Mutating a minibinder against a fimbrial-type adhesion domain

The target is a fimbrial-type adhesion domain-containing protein from Enterobacteriaceae.

Target sequence: MPDVRRSDLVRQGAGRYTGVTKEFNINLACGNMPRVTVKFNGDKMPGIASEDVLVNKLSGNDNIGIQLFYKNNAMKIGENIELLSAAADSENLKFNAYYYYKGGAVQSGPIKSQTEFTFTYE

Starting binder sequence: MKIKKLPLDEELSLSDSFSATLLGASSSSIEVSYDEDDNTFHIKAPSRSSATFRLFFDFIIKKSQ

Modelled complex:
């Protein structure tokens, strides 16, 4: 993730921080037009009704986490989500990771979030 | 050369603040590599297959000054 200043994070306020992002892509090569599903599993930030924010695994800032997007949709943690009903021989799936700020005090220091990503061809 | 194969159960640093580990695959014919130039996982897999990765997102919240 790109580094972020404490003041910039707090200035934007609670919610997804849109000032920076980390893009990553999954390029799939598979024949027979498979159905493609993905799941991002991991520890969910408490108190987030949409269930789409990964916690910070380190002490110090439990009100900051990572929210993952595919296009304009946040990825619900632990849910199998169909991205393609019939994939072409080559597909590129673009994802964005954002900081999520729940509100409250923020300390300078390290952050680490973790997810287990699973893709499935059917 | 910017393309790295992702071996099973070995953590690979993909960038200064992003790393991945291939945790499992349903078939040994699944090939996973990472292109550092465009932050892309390249996955070549047969139909009716699956794979799981662990991804880490690391960063530092900088002081306000």
């Amino acid at each position: 993730m790109p580094d972020v200043r404490r003041s910039d994070l707090v200035r934007q306020g609670a919610g997804r921080y849109t000032g920076v992002t980390k893009e990553f892509n999954i390029n799939l090569a598979c024949g027979n037009m498979p159905r493609v599903t993905v799941k991002f599993n991991g520890d969910k930030m408490p108190g987030i009704a949409s269930e789409d924010v990964l916690v910070n695994k380190l002490s110090g800032n439990d009100n900051i986490g990572i929210q993952l997007f595919y296009k304009n949709n946040a990825m619900k943690i632990g849910e199998n989500i169909e991205l393609l009903s019939a994939a072409a021989d080559s597909e590129n799936l673009k994802f964005n990771a954002y900081y999520y700020y729940k509100g409250g005090a923020v300390q300078s220091g390290p952050i680490k979030s973790q997810t287990e990503f699973t893709f499935t061809y059917e | 050369m910017k393309i790295k194969k992702l071996p099973l159960d070995e953590e690979l640093s993909l960038s200064d603040s992003f790393s991945a580990t291939l945790l499992g695959a349903s078939s040994s014919s699944i090939e996973v590599s990472y292109d550092e130039d465009d932050n892309t996982f390249h996955i070549k897999a047969p139909s009716r297959s699956s794979a799981t990765f662990r991804l880490f997102f690391d960063f530092i919240i900088k002081k306000s000054q």

All structures and binding effects described here are predicted by computation, and none has been measured.

1. Relative to the starting design, the first incumbent, would Asn39Gly be expected to raise or lower binding? Neither; it would likely leave binding unchanged. This binder strand position hydrogen-bonds to the target's Asn25 backbone to backbone, which glycine can do as well as asparagine. The binder's neighbouring Asp38 and Thr40 lose their bonds to that residue, at no apparent cost. The starting design stays.

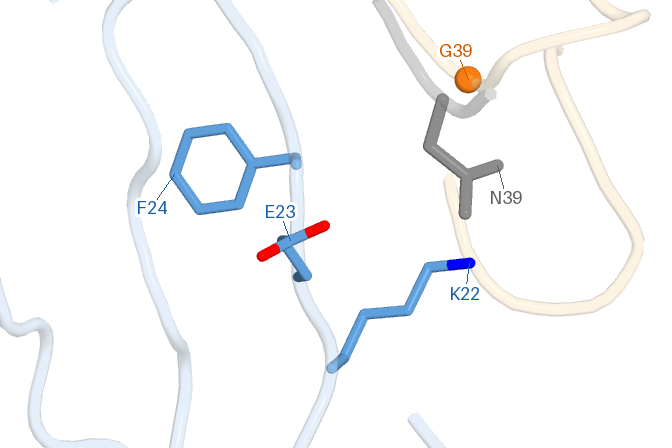
Asn39Gly, with the old side chain in gray, the new residue in orange and the target's Lys22, Glu23 and Phe24 in blue. These views use one predicted model apiece and draw its polar contacts as dashes; the description keeps to bonds found in a majority of the models.

2. Would Asn39Gly+Phe59Pro make the binder better? Probably, yes. In the binder's C-terminal loop, Pro59 gives up phenylalanine's contact with target Ile66 but still rests against Met1, Tyr99 and Ile111. Binder Ser15 and Asp16 gain hydrogen bonds to target Lys22 and Met1, respectively. Since Gly39 alone is neutral, proline is the likely source of the gain, perhaps because its compact nonpolar ring steadies the loop. This variant becomes the incumbent.

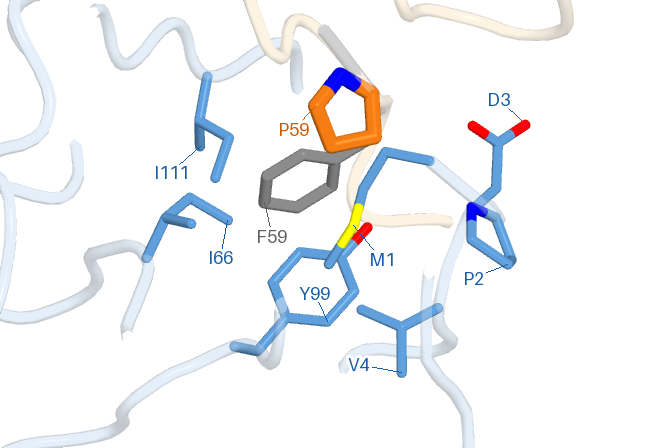
Phe59Pro among target residues including Met1, Ile66, Tyr99 and Ile111.

3. Is the interaction with the target likely to be reinforced by Ala45Val+Pro59Asn? No, it is likely undermined. On its strand, Val45 touches target Tyr121 just as alanine does. Asn59 trades nonpolar contact with the target's Met1, Tyr99 and Ile111 for hydrogen bonds to Met1, Pro2 and Asp3. Leaving that hydrophobic patch may be the cost, although the mutations are not tested separately. Neither is kept.

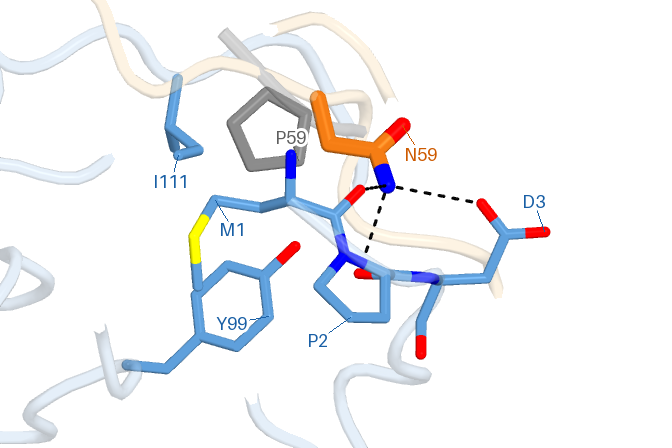
Pro59Asn with the target's Met1, Pro2, Asp3, Tyr99 and Ile111.

4. Could Gly39Tyr+Ile43Leu give the binder a tighter hold on the target? No, the predicted hold stays similar. Tyr39 makes only the backbone bond that glycine makes. Further along the strand, Leu43 loses isoleucine's contacts with target Ile26, Leu28 and Phe119 but stays paired with Asn27 and Ala29. Backbone pairing may matter more here than side-chain shape. The incumbent stands.

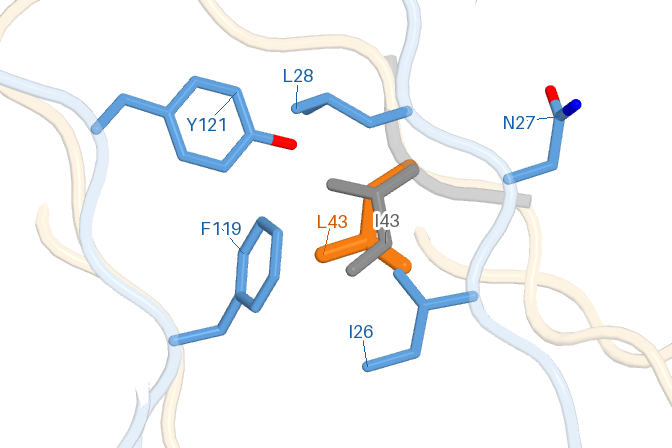
Ile43Leu beside the target's Ile26, Asn27, Leu28, Phe119 and Tyr121.

5. For binding to the target, is the Ser17Glu variant an upgrade or a downgrade? A predicted downgrade. Either residue at this loop position touches target Met1, but with glutamate, binder Ser15 and Asp16 lose their hydrogen bonds to target Lys22 and Met1. The longer, charged side chain may unsettle its neighbours while adding nothing itself. Ser17 stays.

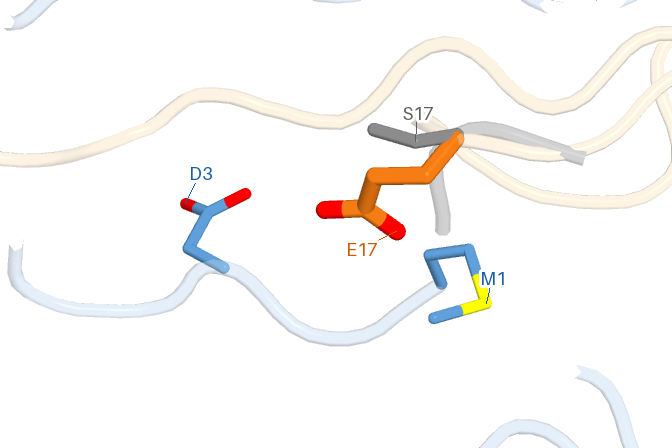
Ser17Glu near the target's Met1 and Asp3.

6. Relative to the incumbent, would Ile61Tyr be expected to raise or lower binding? Lower it, most likely. In the binder's C-terminal loop, Ile61 nestles among target Arg6, Ile64, Val106, Ser108 and Ile111 and shares a backbone bond with Gly109. Tyrosine loses all of this and only grazes target Asp3. Its ring seems too large for a pocket that suits a branched aliphatic side chain, and Ile61 is retained.

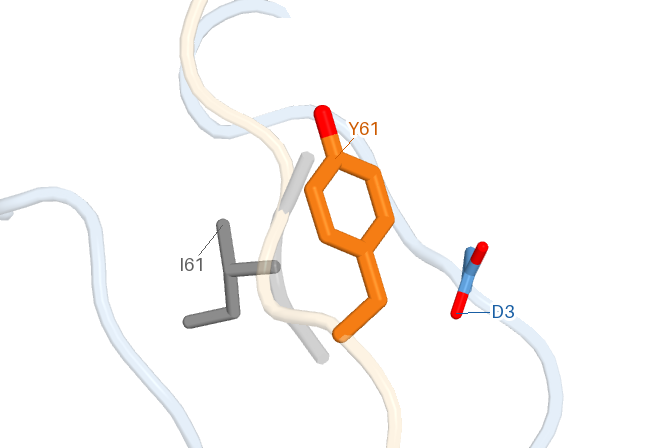
Ile61Tyr and the target's Asp3, with the old binder laid onto the new pose.

7. Would Ser64Thr make the binder better? Probably not; it looks unchanged. Near the binder's end, Ser64 hydrogen-bonds to target Arg6 and the backbone of Ser7. Threonine, which also has a hydroxyl, keeps the first bond and replaces the second with simple contact. The exchange appears even and is not carried forward.

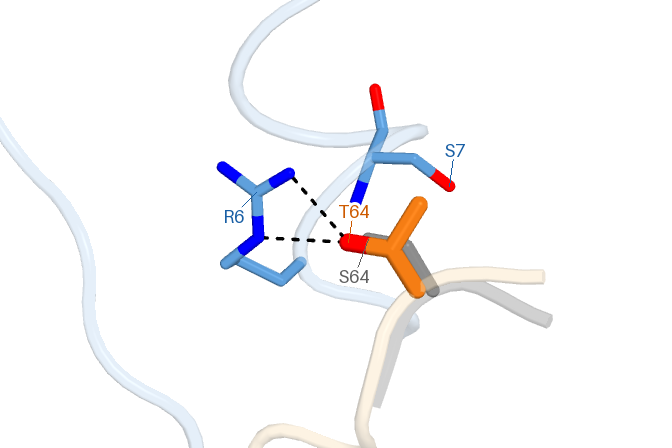
Ser64Thr beside the target's Arg6 and Ser7.

8. Is the interaction likely to be reinforced by Ser64Leu? No, it is likely left as is. Leucine forfeits serine's hydrogen bonds to target Arg6 and Ser7 and merely brushes Arg5. Those bonds thus seem to contribute little, perhaps because water competes for them at the end of the chain. The incumbent is unchanged.

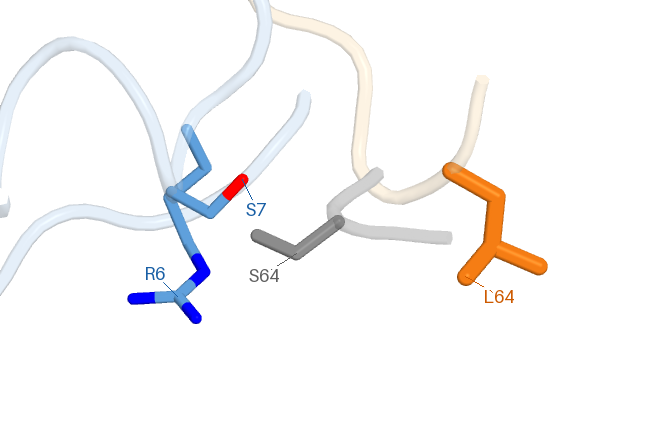
Ser64Leu beside the target's Arg6 and Ser7.

9. Could Pro59Tyr give the binder a tighter hold? No, a looser hold is predicted. Tyrosine keeps proline's partners, reaches target Ile66 and hydrogen-bonds to Ser113. Elsewhere, however, binder Ser15 and Phe18 let go of target Lys22, and binder Asp16 loses its bond to target Met1. A bulky ring may gain contacts locally while disturbing the wider fit. Pro59 remains.

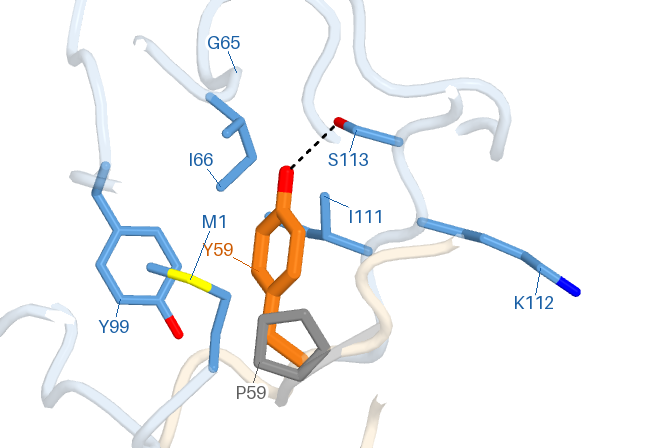
Pro59Tyr among target residues including Met1, Ile66, Tyr99, Ile111 and Ser113.

10. Is Leu55Arg+Lys63Gln an upgrade or a downgrade for binding? A large downgrade, as modelled. From its strand, Leu55 lies against target Phe24, Thr115 and Phe117, whereas arginine's side chain retains only Phe117. In the loop, Gln63 hydrogen-bonds to target Ser108, which lysine hardly reaches. Placing a charge in a hydrophobic site is the more plausible cause, though the pair does not isolate it. Both mutations are dropped.

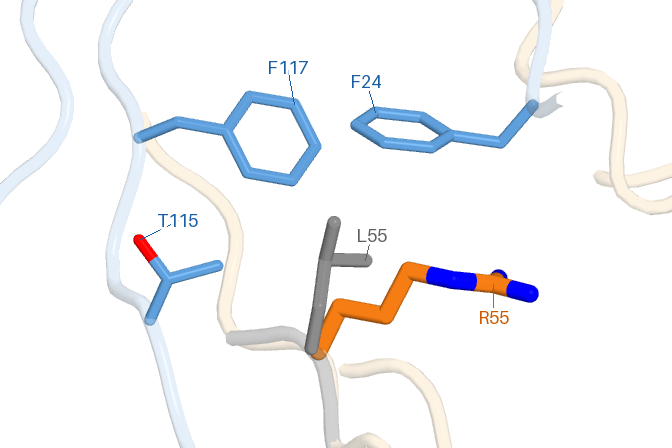
Leu55Arg with the target's Phe24, Thr115 and Phe117.

11. Would Ile60Lys be expected to raise or lower binding relative to the incumbent? Neither; binding would likely stay about the same. This loop residue bonds to target Asp3 and Val4 through its backbone, and lysine preserves that arrangement. It also leans on Asp3, but the opposite charges form no salt bridge in the model. Ile60 stays.

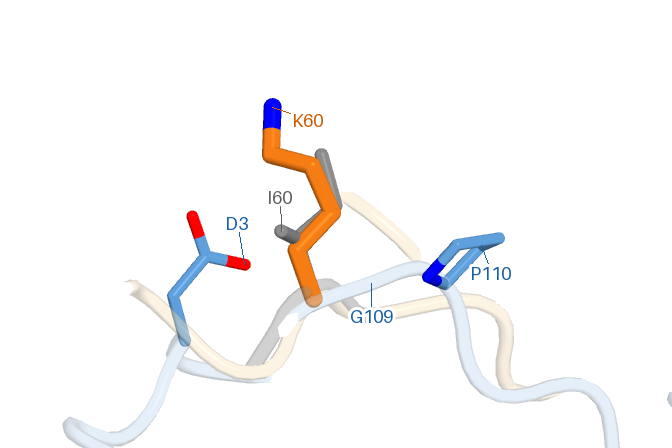
Ile60Lys near the target's Asp3, Gly109 and Pro110.

12. Would Ala51Tyr+Phe57Trp improve the binder? Probably not; it looks unchanged. Both mutations enlarge side chains on the same strand. Tyr51 adds contact with target Phe119 and Tyr121, hydrogen-bonding to the latter, while Trp57 adds target Phe24 and Thr115 to phenylalanine's partners. Binder Ile43, however, loses touch with target Ile26 and Phe119, so the added bulk may displace as much as it contributes. Neither mutation is adopted.

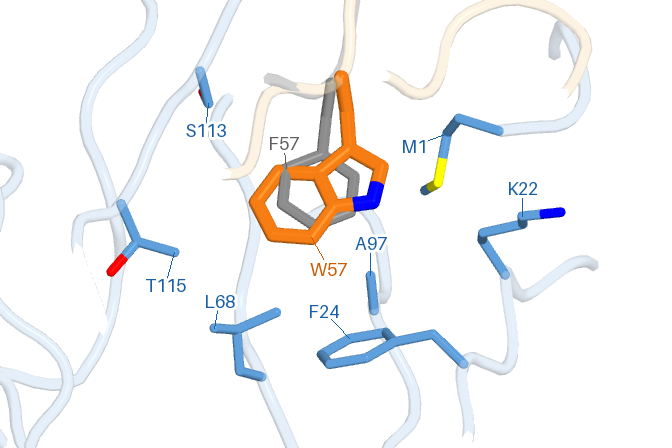
Phe57Trp among target residues including Met1, Phe24, Leu68, Ala97 and Thr115.

13. Is Phe57Leu likely to reinforce the interaction? No, it likely leaves it as is. Phe57 reaches the target's Met1, Ile66, Leu68 and Ala97; leucine keeps only Met1, along with the backbone bond to Ser113. The contacts do not explain why this costs so little, but the position seems to tolerate hydrophobic side chains of different sizes. The incumbent keeps Phe57.

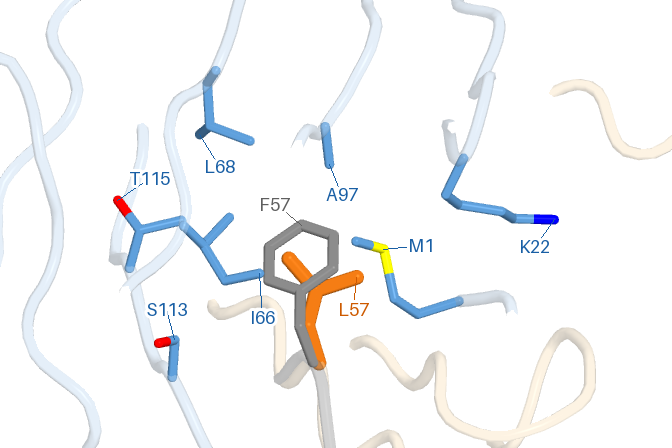
Phe57Leu among target residues including Met1, Ile66, Leu68, Ala97 and Ser113.

14. Could Phe53Leu tighten the binder's hold on the target? Yes, a tighter hold is predicted. Both residues at this strand position pair with the backbone of target Phe117 and rest against it, and the only change elsewhere is that binder Leu55 loses contact with that residue. A smaller side chain may fit more easily, but the contacts offer no clear explanation. This variant becomes the incumbent.

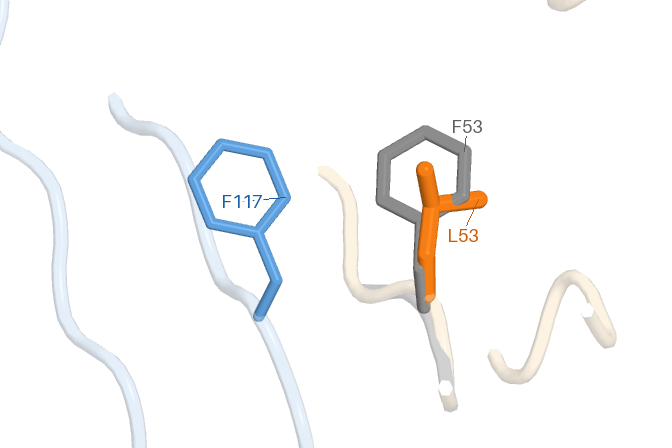
Phe53Leu beside the target's Phe117.

15. For binding, is Ala51Asn an upgrade or a downgrade? A predicted upgrade. Asparagine keeps the strand's backbone bond to target Phe119 but shifts its side-chain contact to Tyr121, with which it forms a hydrogen bond. Binder Leu55 also regains target Phe117. Tyr51 offers a similar bond in variant 12 without net gain, so asparagine's smaller size may matter, though the two designs also differ elsewhere. Asn51 joins the incumbent.

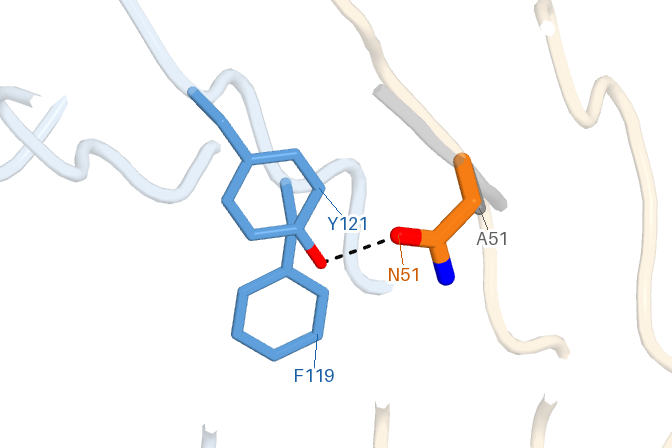
Ala51Asn with the target's Phe119 and Tyr121.

16. Relative to the incumbent, would Pro59Phe be expected to raise or lower binding? Lower it, most likely, and by a lot. The restored phenylalanine leaves target Tyr99 and Ile111 for the site around Ile66, Leu68 and Ala97 that binder Phe57 occupies in the incumbent. Its backbone bond moves from target Ile111 to Ser113, suggesting that this segment slips by two residues. Proline may help keep the chains aligned, and it stays.

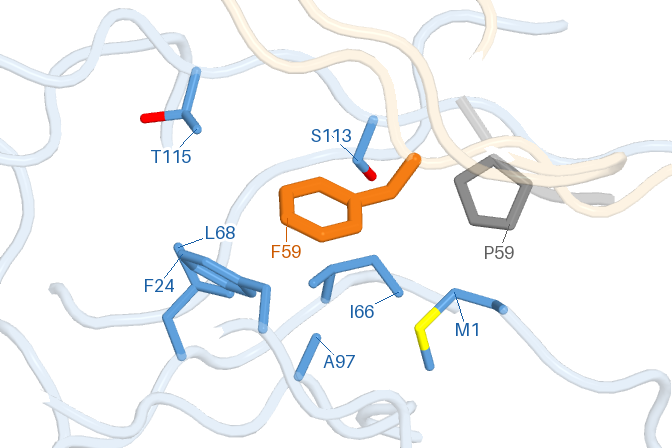
Pro59Phe with target residues including Phe24, Ile66, Leu68, Ala97 and Ser113, the old binder laid onto the new pose.

17. Would Ser49Ile make the binder better? Probably not; it looks far worse. Isoleucine keeps serine's backbone bond to target Tyr121 and adds side-chain contact with it, and further contacts appear elsewhere. These changes do not account for the drop, and they show that a busier interface need not be a better one. This strand position remains serine.

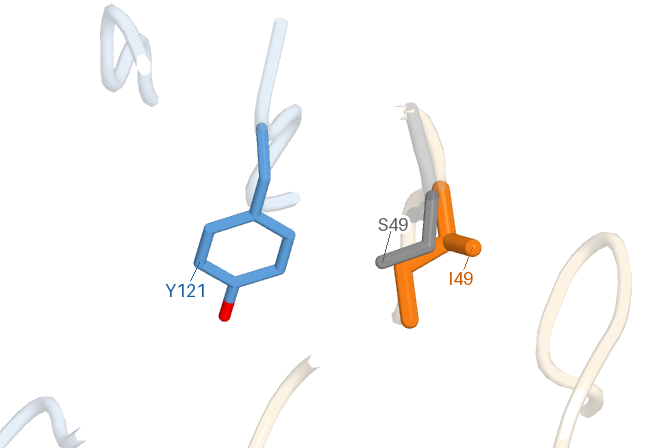
Ser49Ile beside the target's Tyr121.

The best design overall is variant 15, which carries Asn39Gly+Ala51Asn+Phe53Leu+Phe59Pro. It is predicted to bind far better than the starting design, and its interface is modelled with confidence.

Final binder sequence: MKIKKLPLDEELSLSDSFSATLLGASSSSIEVSYDEDDGTFHIKAPSRSSNTLRLFFDPIIKKSQ

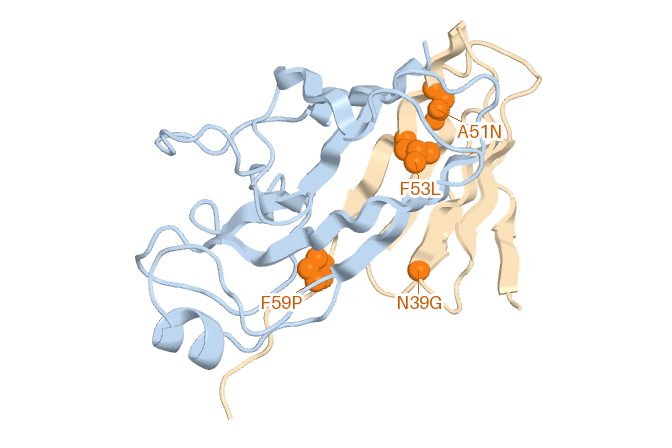
The final complex, with the target in pale blue, the binder in pale orange and the side chains that differ from the start as orange spheres.

The predictions favor a binder that pairs its backbone with two target strands: binder residues 39 to 45 run along target Asn25 to Ala29, and binder residues 48 to 57 along target Tyr121 to Ser113. The binder's following loop continues past the target's Ile111 and Gly109 and also bonds to its N-terminal segment.

Alternating binder side chains along the second strand and loop appear to carry much of the fit. The favored set is a small polar asparagine at 51 for target Tyr121, leucines at 53 and 55 near target Phe117, a hydrophobic residue at 57, a compact proline at 59 against target Met1, Tyr99 and Ile111, and isoleucine at 61 in the pocket by target Ile64 and Val106. Binder positions 39, 43, 57, 60 and 64 tolerate the replacements tried.

The predictions argue against aromatic residues at binder position 59, tyrosine at 61, glutamate at 17 and isoleucine at 49. They also disfavor arginine at 55 and asparagine at 59, though only on the evidence of paired mutations. Overall, they favor modestly sized side chains that preserve the backbone pairing over bulky ones that add contacts.